Target, a bacterial LLM class flavin-dependent oxidoreductase: MQQPHPPVWLASSSPDAIDWSAAHGYSILMDPHSTHADLGTKYQDYLGALADHGHSADGRVTPMARLVAVAATDDEAREVARRGAEWTIASYINPARTSFTPDLRPASARSAPAPTVDPVTRYVDQVIIHGSPSRVVDELHRLQDEIGLHYLLCAPLSHESFLRLTEEVIPRV

Starting antibody Fv: VH: QVQLQQSGAELMKPGASVKISCKSTGYTFTKYLMEWIKQRPGHGLEWIGEIDPGDGATNYNEKFKGKATFTADTSSNTAYMQLSSLTFEDSAVYYCARLLDIFFVWITDYWGQGTSVTVSS VL: DIVMTQSPSSLSASLGGRVTITCKASQDVYKMLGWYQHRPGKGPRLLIHYAKFLQPGIPSRFSGGGSGRDYSFNISNLEPEDIATYYCLQNRYLSTFGGGTKLEIK

The predicted pose of the binder on its target:
Amino acid sequence: MQQPHPPVWLASSSPDAIDWSAAHGYSILMDPHSTHADLGTKYQDYLGALADHGHSADGRVTPMARLVAVAATDDEAREVARRGAEWTIASYINPARTSFTPDLRPASARSAPAPTVDPVTRYVDQVIIHGSPSRVVDELHRLQDEIGLHYLLCAPLSHESFLRLTEEVIPRV
Amino acid sequence: QVQLQQSGAELMKPGASVKISCKSTGYTFTKYLMEWIKQRPGHGLEWIGEIDPGDGATNYNEKFKGKATFTADTSSNTAYMQLSSLTFEDSAVYYCARLLDIFFVWITDYWGQGTSVTVSS
Amino acid sequence: DIVMTQSPSSLSASLGGRVTITCKASQDVYKMLGWYQHRPGKGPRLLIHYAKFLQPGIPSRFSGGGSGRDYSFNISNLEPEDIATYYCLQNRYLSTFGGGTKLEIK
Repeated sequence: MQQPHPPVWLASSSPDAIDWSAAHGYSILMDPHSTHADLGTKYQDYLGALADHGHSADGRVTPMARLVAVAATDDEAREVARRGAEWTIASYINPARTSFTPDLRPASARSAPAPTVDPVTRYVDQVIIHGSPSRVVDELHRLQDEIGLHYLLCAPLSHESFLRLTEEVIPRV
Repeated sequence: QVQLQQSGAELMKPGASVKISCKSTGYTFTKYLMEWIKQRPGHGLEWIGEIDPGDGATNYNEKFKGKATFTADTSSNTAYMQLSSLTFEDSAVYYCARLLDIFFVWITDYWGQGTSVTVSS
Repeated sequence: DIVMTQSPSSLSASLGGRVTITCKASQDVYKMLGWYQHRPGKGPRLLIHYAKFLQPGIPSRFSGGGSGRDYSFNISNLEPEDIATYYCLQNRYLSTFGGGTKLEIK
């Protein structure tokens, strides 16, 4: 009889890591850097792998980690998000941090289509949850409906974002 | 720490071939592209091309197709560039450099020290 | 291929002065542009990535900016060790360099 252990969540972003975690029956923490569309795909891949290895998804919590910017207006929130995106991208592409590089995609020749927007704009538009309180409420409902994730780990990008998230967003979700 | 250590200077005759090595340490060799760059005396930097050590895929500047050939040896973490049919115009310092790819941001971040190739009769 | 037009090709400036170098891309490179210092006998050194972010250990007297096709690089408070050739490099597409700017300090 195995001894009990605490529940285990693994931070998994690559297909191999997702499959390995599912094979062992571990829950996963969805990475904060995949686009919302990619996150939905990764979540479905995880559920499929879980079932393929004979594990139930029932009763599991699969948190989605997201940077969040909330301000009085959509434009103000977007600027907070833009600064957060710039800092995040600069932090991960710093050559001095070679031992801590997220596995966001495998290395290859430049064969993937390049995005038509700069990386900061893409990260703001496709990864960070941002807006006025009403817009963020709507966006959280949209993500729940479209990608099926029901648990969010929020990392507010400013003190104002923290306050508005807790006082104006969370009560309305 | 990331280091790219290139092979030593080469003195060559016209028509010969030379193979330059670039040994990588301090990172996962197959996770980054390796670029090759030429600098003739008194000239600027010129991109020759790149190789993905993970699958061997290459991209060449059209000027260097047929001149340069890239290979990589994952067992020794070493990239190679062979220059064929050497002419006096091939006399240059040749650099290897690592291409970082994260969030679709590509950055040439670390360079080798350079390998001087001199072609003379 | 993307053509990077770097100006000027050479500069002469005084210690403590300020210089500006520009690069114009033949099309949008989405800030995937780096600035490099090249001293004779050494490999090039990355100073600025993503158009404006300083590499660790690079003094704040170096700065960069721009977007789209138009990028700039500045050195303020010039010091003798700044004697070098400077290059821009775009990585959005298959990599191409600007023609370089040779800096002398008089």

The site combined helical residues, including Ile89, Tyr92, Ile93, Pro119 and Tyr123, with a loop bearing Arg110. Antibody residues are prefixed H: (heavy) or L: (light) and numbered sequentially along each chain; target residues have no prefix. Initially, CDR-H3 lay against the helical surface, while H:Glu35 and H:Glu50 formed salt bridges with Arg110. All structures and shifts in binding came from computation, not experiment.

The first variant, H:I102F, replaced a CDR-H3 isoleucine that touched Tyr92, Ile93 and Pro102. Predicted stability was essentially unchanged, and the starting design remained the current lead. The variant could not be placed reliably, leaving the ring's contacts unknown.

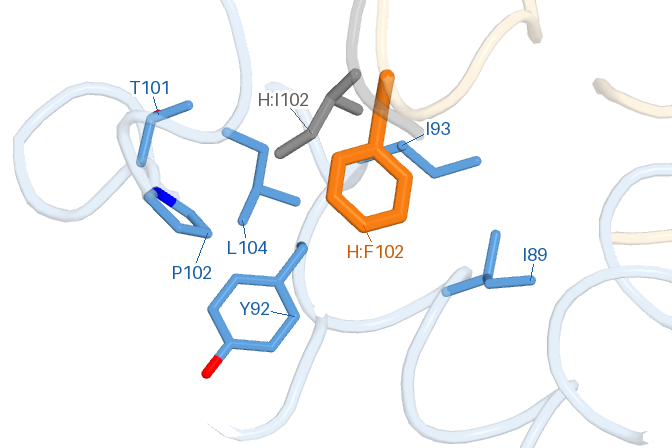
H:I102F is overlaid on the starting pose near Tyr92, Ile93 and Pro102, with the old side chain gray, the new one orange and target residues blue. Each close-up shows one of several predicted models, with close polar atoms joined by dashes; the text counts only contacts that most of the models share.

The neighboring H:Phe103 rested against His33, Ile89, Tyr92, Leu104 and Tyr123. The mutation H:F103L was predicted to stabilize the complex, and this variant became the current lead. Leucine exchanged the Tyr123 contact for Thr88, while H:Phe104 gained Pro119 and Tyr123, and H:Val105 gained Ile93. The smaller side chain may have let the loop settle more closely, despite some lost light-chain packing.

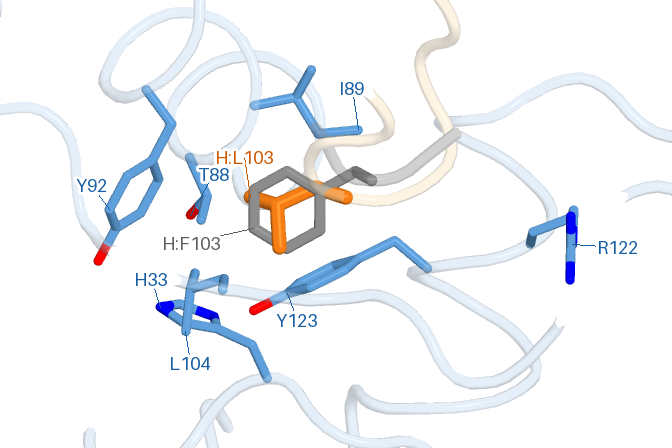
H:F103L is shown among His33, Thr88, Ile89, Tyr92 and Tyr123.

H:L100Q put an amide at a CDR-H3 position that had no persistent target contact in the current lead. It was predicted to stabilize the complex and was carried forward. Glutamine made no persistent contact either, although H:Phe104 now reached Gln126. Any benefit was probably indirect; the contacts did not establish its cause.

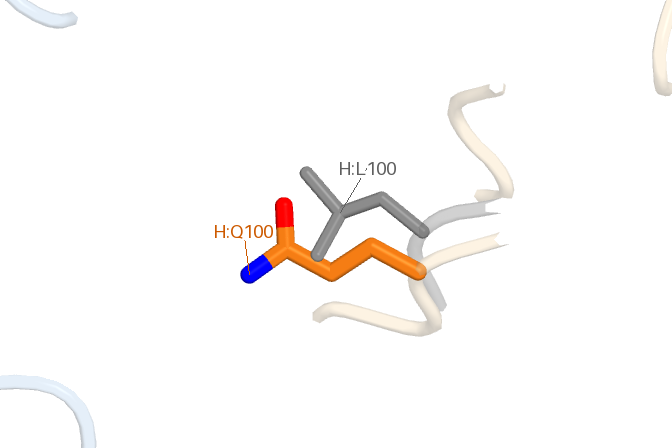
H:L100Q is shown with no target residue near enough to draw.

H:I102W introduced an indole where isoleucine met Tyr92 and Ile93. The prediction was a less stable complex. Tryptophan kept both partners and added Leu104, but the antibody shifted. New polar contacts formed elsewhere, while L:His49 lost Pro95 and its hydrogen bond to the Ile93 backbone. Since phenylalanine had seemed tolerable, tryptophan may have exceeded the available room.

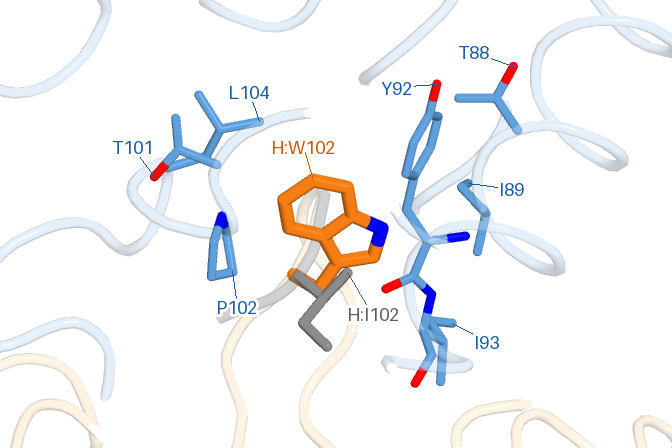
H:I102W appears beside Tyr92, Ile93 and Leu104.

H:L103F restored the original ring where leucine now contacted His33, Thr88, Ile89, Tyr92 and Tyr123. This was predicted to destabilize the complex greatly. Phenylalanine reached Leu104 but missed Thr88 and Ile89, and H:Phe104 lost Gln126 and Val127. Both directions of the exchange thus suggested that leucine fitted better and helped its neighbor pack.

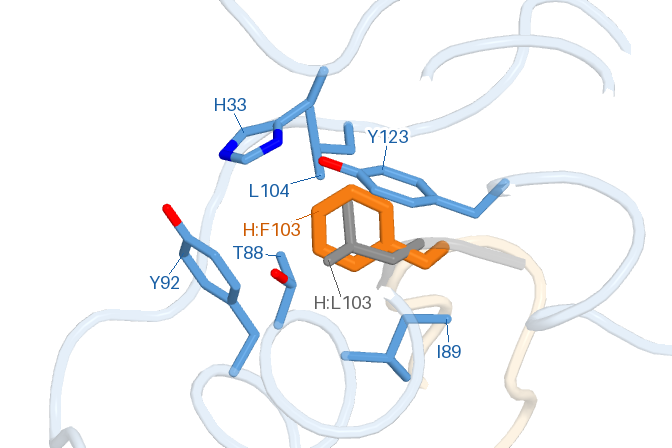
H:L103F is drawn with His33, Thr88, Ile89, Tyr92 and Leu104.

That CDR-H3 neighbor, H:Phe104, lay among Thr35, Pro119, Arg122, Tyr123, Gln126 and Val127. Introducing a carboxylate through H:F104D was predicted to destabilize the complex. In a shifted pose, aspartate formed salt bridges with Arg105 and Arg122, while H:Lys31 lost its bridge to Asp103. The new charge pairs apparently could not repay the loss of broad ring packing.

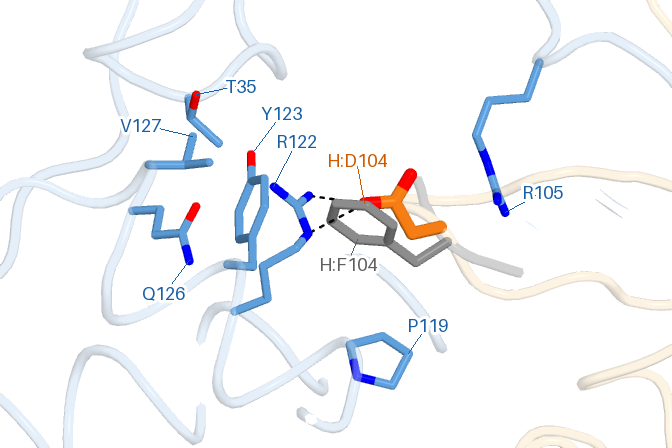
H:F104D is shown near Arg105, Pro119, Arg122 and Tyr123.

H:F104T replaced the same extensively packed ring with a small, branched, polar side chain. Marked destabilization was predicted. Threonine touched only Arg122, and the pose moved, separating H:Ile102 and H:Val105 from Ile93. It probably fared so poorly because it offered neither the ring's surface nor aspartate's compensating charge.

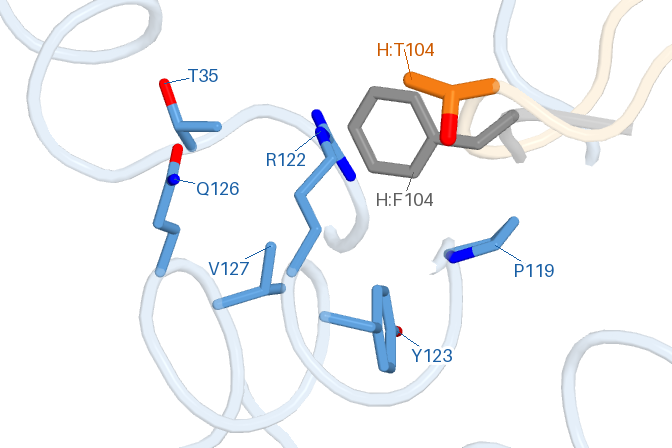
H:F104T appears with Thr35, Pro119, Arg122 and Val127.

H:F104Y added just a hydroxyl to the ring that lay between Thr35 and the helical residues. The variant was predicted to destabilize the complex. Tyrosine retained only the Arg122 contact, suggesting that aromaticity was insufficient: a polar tip may have been hard to accommodate where phenylalanine sat.

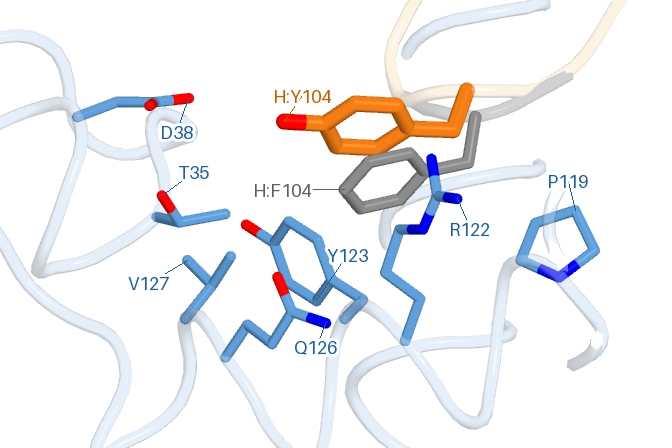
H:F104Y is drawn near Thr35, Asp38, Arg122 and Tyr123.

Further along CDR-H3, H:V105P replaced a valine spanning Ile93 and Pro119. It was predicted to destabilize the complex severely. No dependable pose emerged, so the reason was uncertain, but proline may have disturbed valine's packing or constrained the loop backbone.

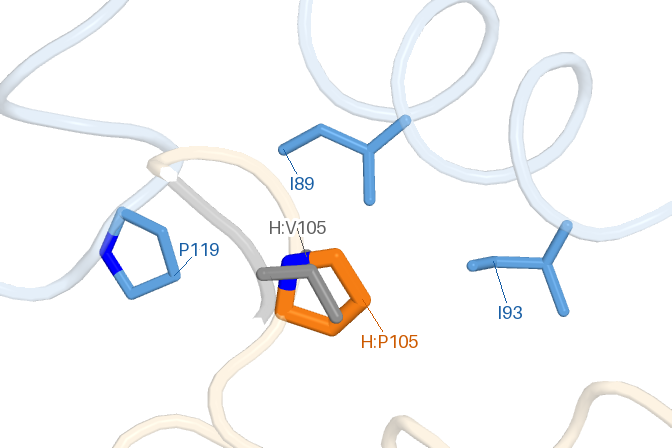
H:V105P is shown with Ile89, Ile93 and Pro119.

In CDR-L2, L:F53R exchanged a ring touching Ile93, Asn94 and Pro95 for a flexible cation. A large loss of stability was predicted. Arginine contacted Ala90 and Ile93 but gave up Asn94 and Pro95, and it formed no salt bridge. This uncharged patch likely suited a flat, nonpolar face better.

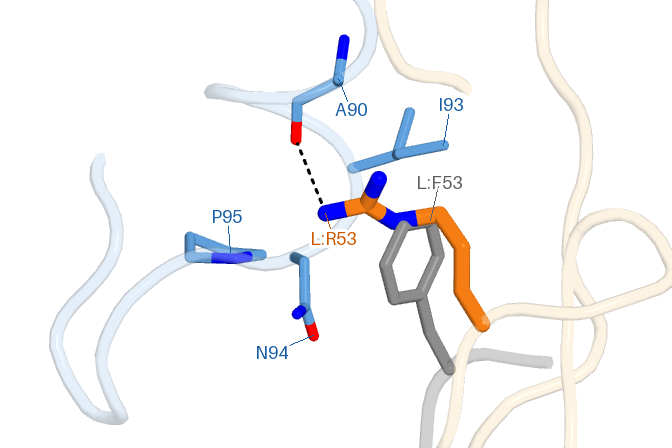
L:F53R appears beside Ala90, Ile93, Asn94 and Pro95.

H:V105A trimmed the valine between Ile93 and Pro119 to a methyl side chain. This was predicted to destabilize the complex strongly. As with proline, the binding geometry remained uncertain. Because alanine lacks proline's backbone constraint, the simplest shared explanation was the loss of valine's branched, nonpolar shape.

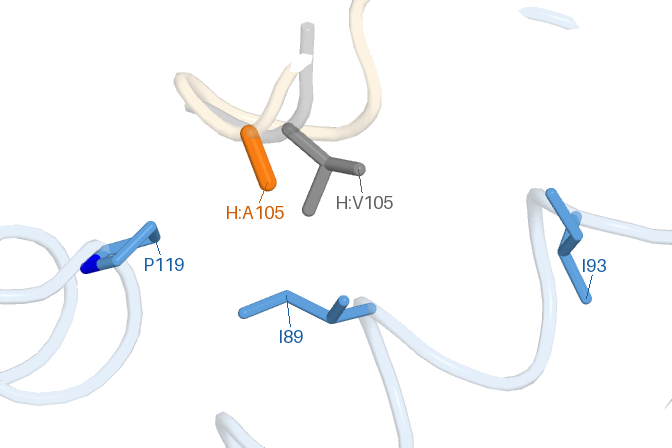
H:V105A is drawn alongside Ile89, Ile93 and Pro119.

H:F104W enlarged the ring that contacted Thr35, Pro119, Arg122, Tyr123, Gln126 and Val127. Predicted stability stayed about level, and the current lead kept phenylalanine. Tryptophan preserved these contacts except Gln126, while H:Leu103 lost Thr88. A broad, mostly nonpolar face seemed to be what mattered, with extra bulk bringing no advantage.

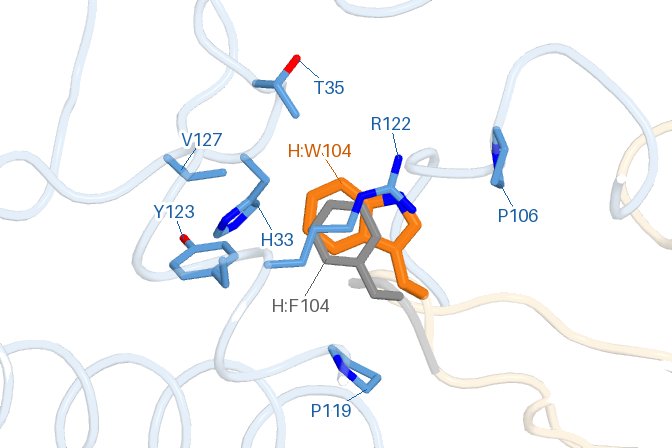
H:F104W is shown among Thr35, Pro119, Arg122, Tyr123 and Val127.

In CDR-L3, L:Y93D replaced a tyrosine whose backbone hydrogen-bonded to Arg110. The mutation was predicted to stabilize the complex greatly and joined the current lead. Aspartate lay against Ala114, and the backbone of L:Leu94 now bonded to Arg110. H:Trp106 also gained Pro115, and H:Lys31 formed a backbone-to-backbone hydrogen bond with Ala107. Removing the ring may have helped the target loop seat across both chains. Negative charge near Arg110 might also have contributed, although aspartate made no salt bridge.

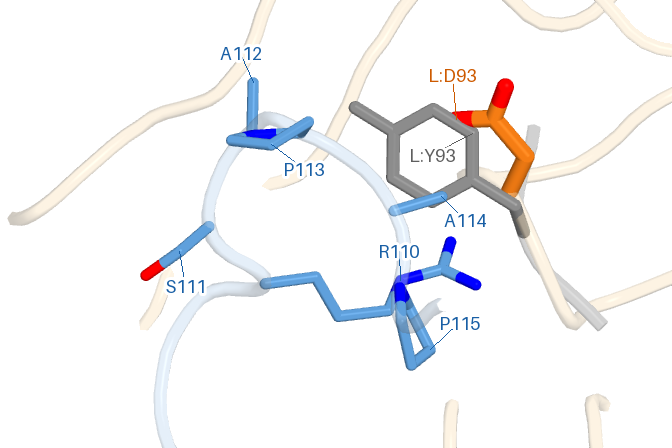
L:Y93D appears beside the target loop from Arg110 to Pro115.

H:L103T shortened the CDR-H3 side chain touching His33, Thr88, Ile89, Tyr92 and Tyr123 and gave it a hydroxyl. The complex was predicted to be destabilized. Threonine kept only Tyr123, and although other residues gained packing on Ile89 and Ile93, the recently acquired Ala107 and Pro115 contacts disappeared. Threonine was probably too small and polar for a space in which phenylalanine had seemed too bulky.

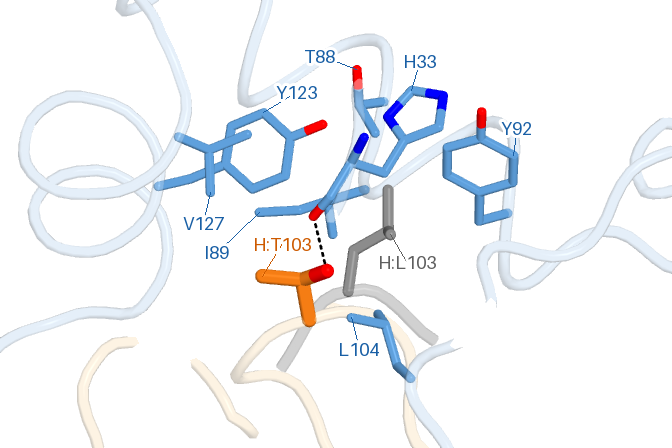
H:L103T is drawn with His33, Thr88, Ile89, Tyr92 and Tyr123.

The best design overall carried H:F103L, H:L100Q and L:Y93D. It was predicted to form a much more stable complex than the starting antibody, and its interface was modelled with confidence.

Final antibody Fv: VH: QVQLQQSGAELMKPGASVKISCKSTGYTFTKYLMEWIKQRPGHGLEWIGEIDPGDGATNYNEKFKGKATFTADTSSNTAYMQLSSLTFEDSAVYYCARLQDILFVWITDYWGQGTSVTVSS VL: DIVMTQSPSSLSASLGGRVTITCKASQDVYKMLGWYQHRPGKGPRLLIHYAKFLQPGIPSRFSGGGSGRDYSFNISNLEPEDIATYYCLQNRDLSTFGGGTKLEIK

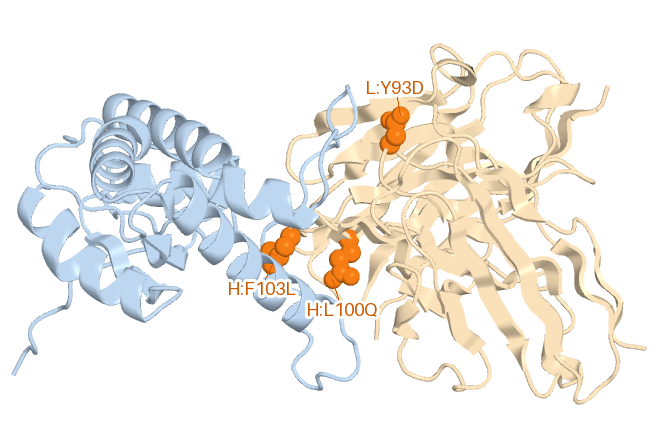
The whole final complex shows the target in pale blue, the antibody in pale orange and the side chains changed from the start as orange spheres.

Against this target, the predictions favored closely fitted nonpolar side chains along CDR-H3: isoleucine or possibly phenylalanine at H:102, leucine at H:103, phenylalanine or tryptophan at H:104, and valine at H:105. They also preferred L:Phe53 beside Ile93 and, for unclear reasons, glutamine over leucine at H:100. At the target loop they favored aspartate over tyrosine at L:93, with Arg110 held by H:Glu35, H:Glu50 and hydrogen bonds from CDR-L3, although the glutamates were never varied. They disfavored tryptophan at H:102, phenylalanine or threonine at H:103, small polar residues or a ring hydroxyl at H:104, alanine or proline at H:105, and arginine at L:53.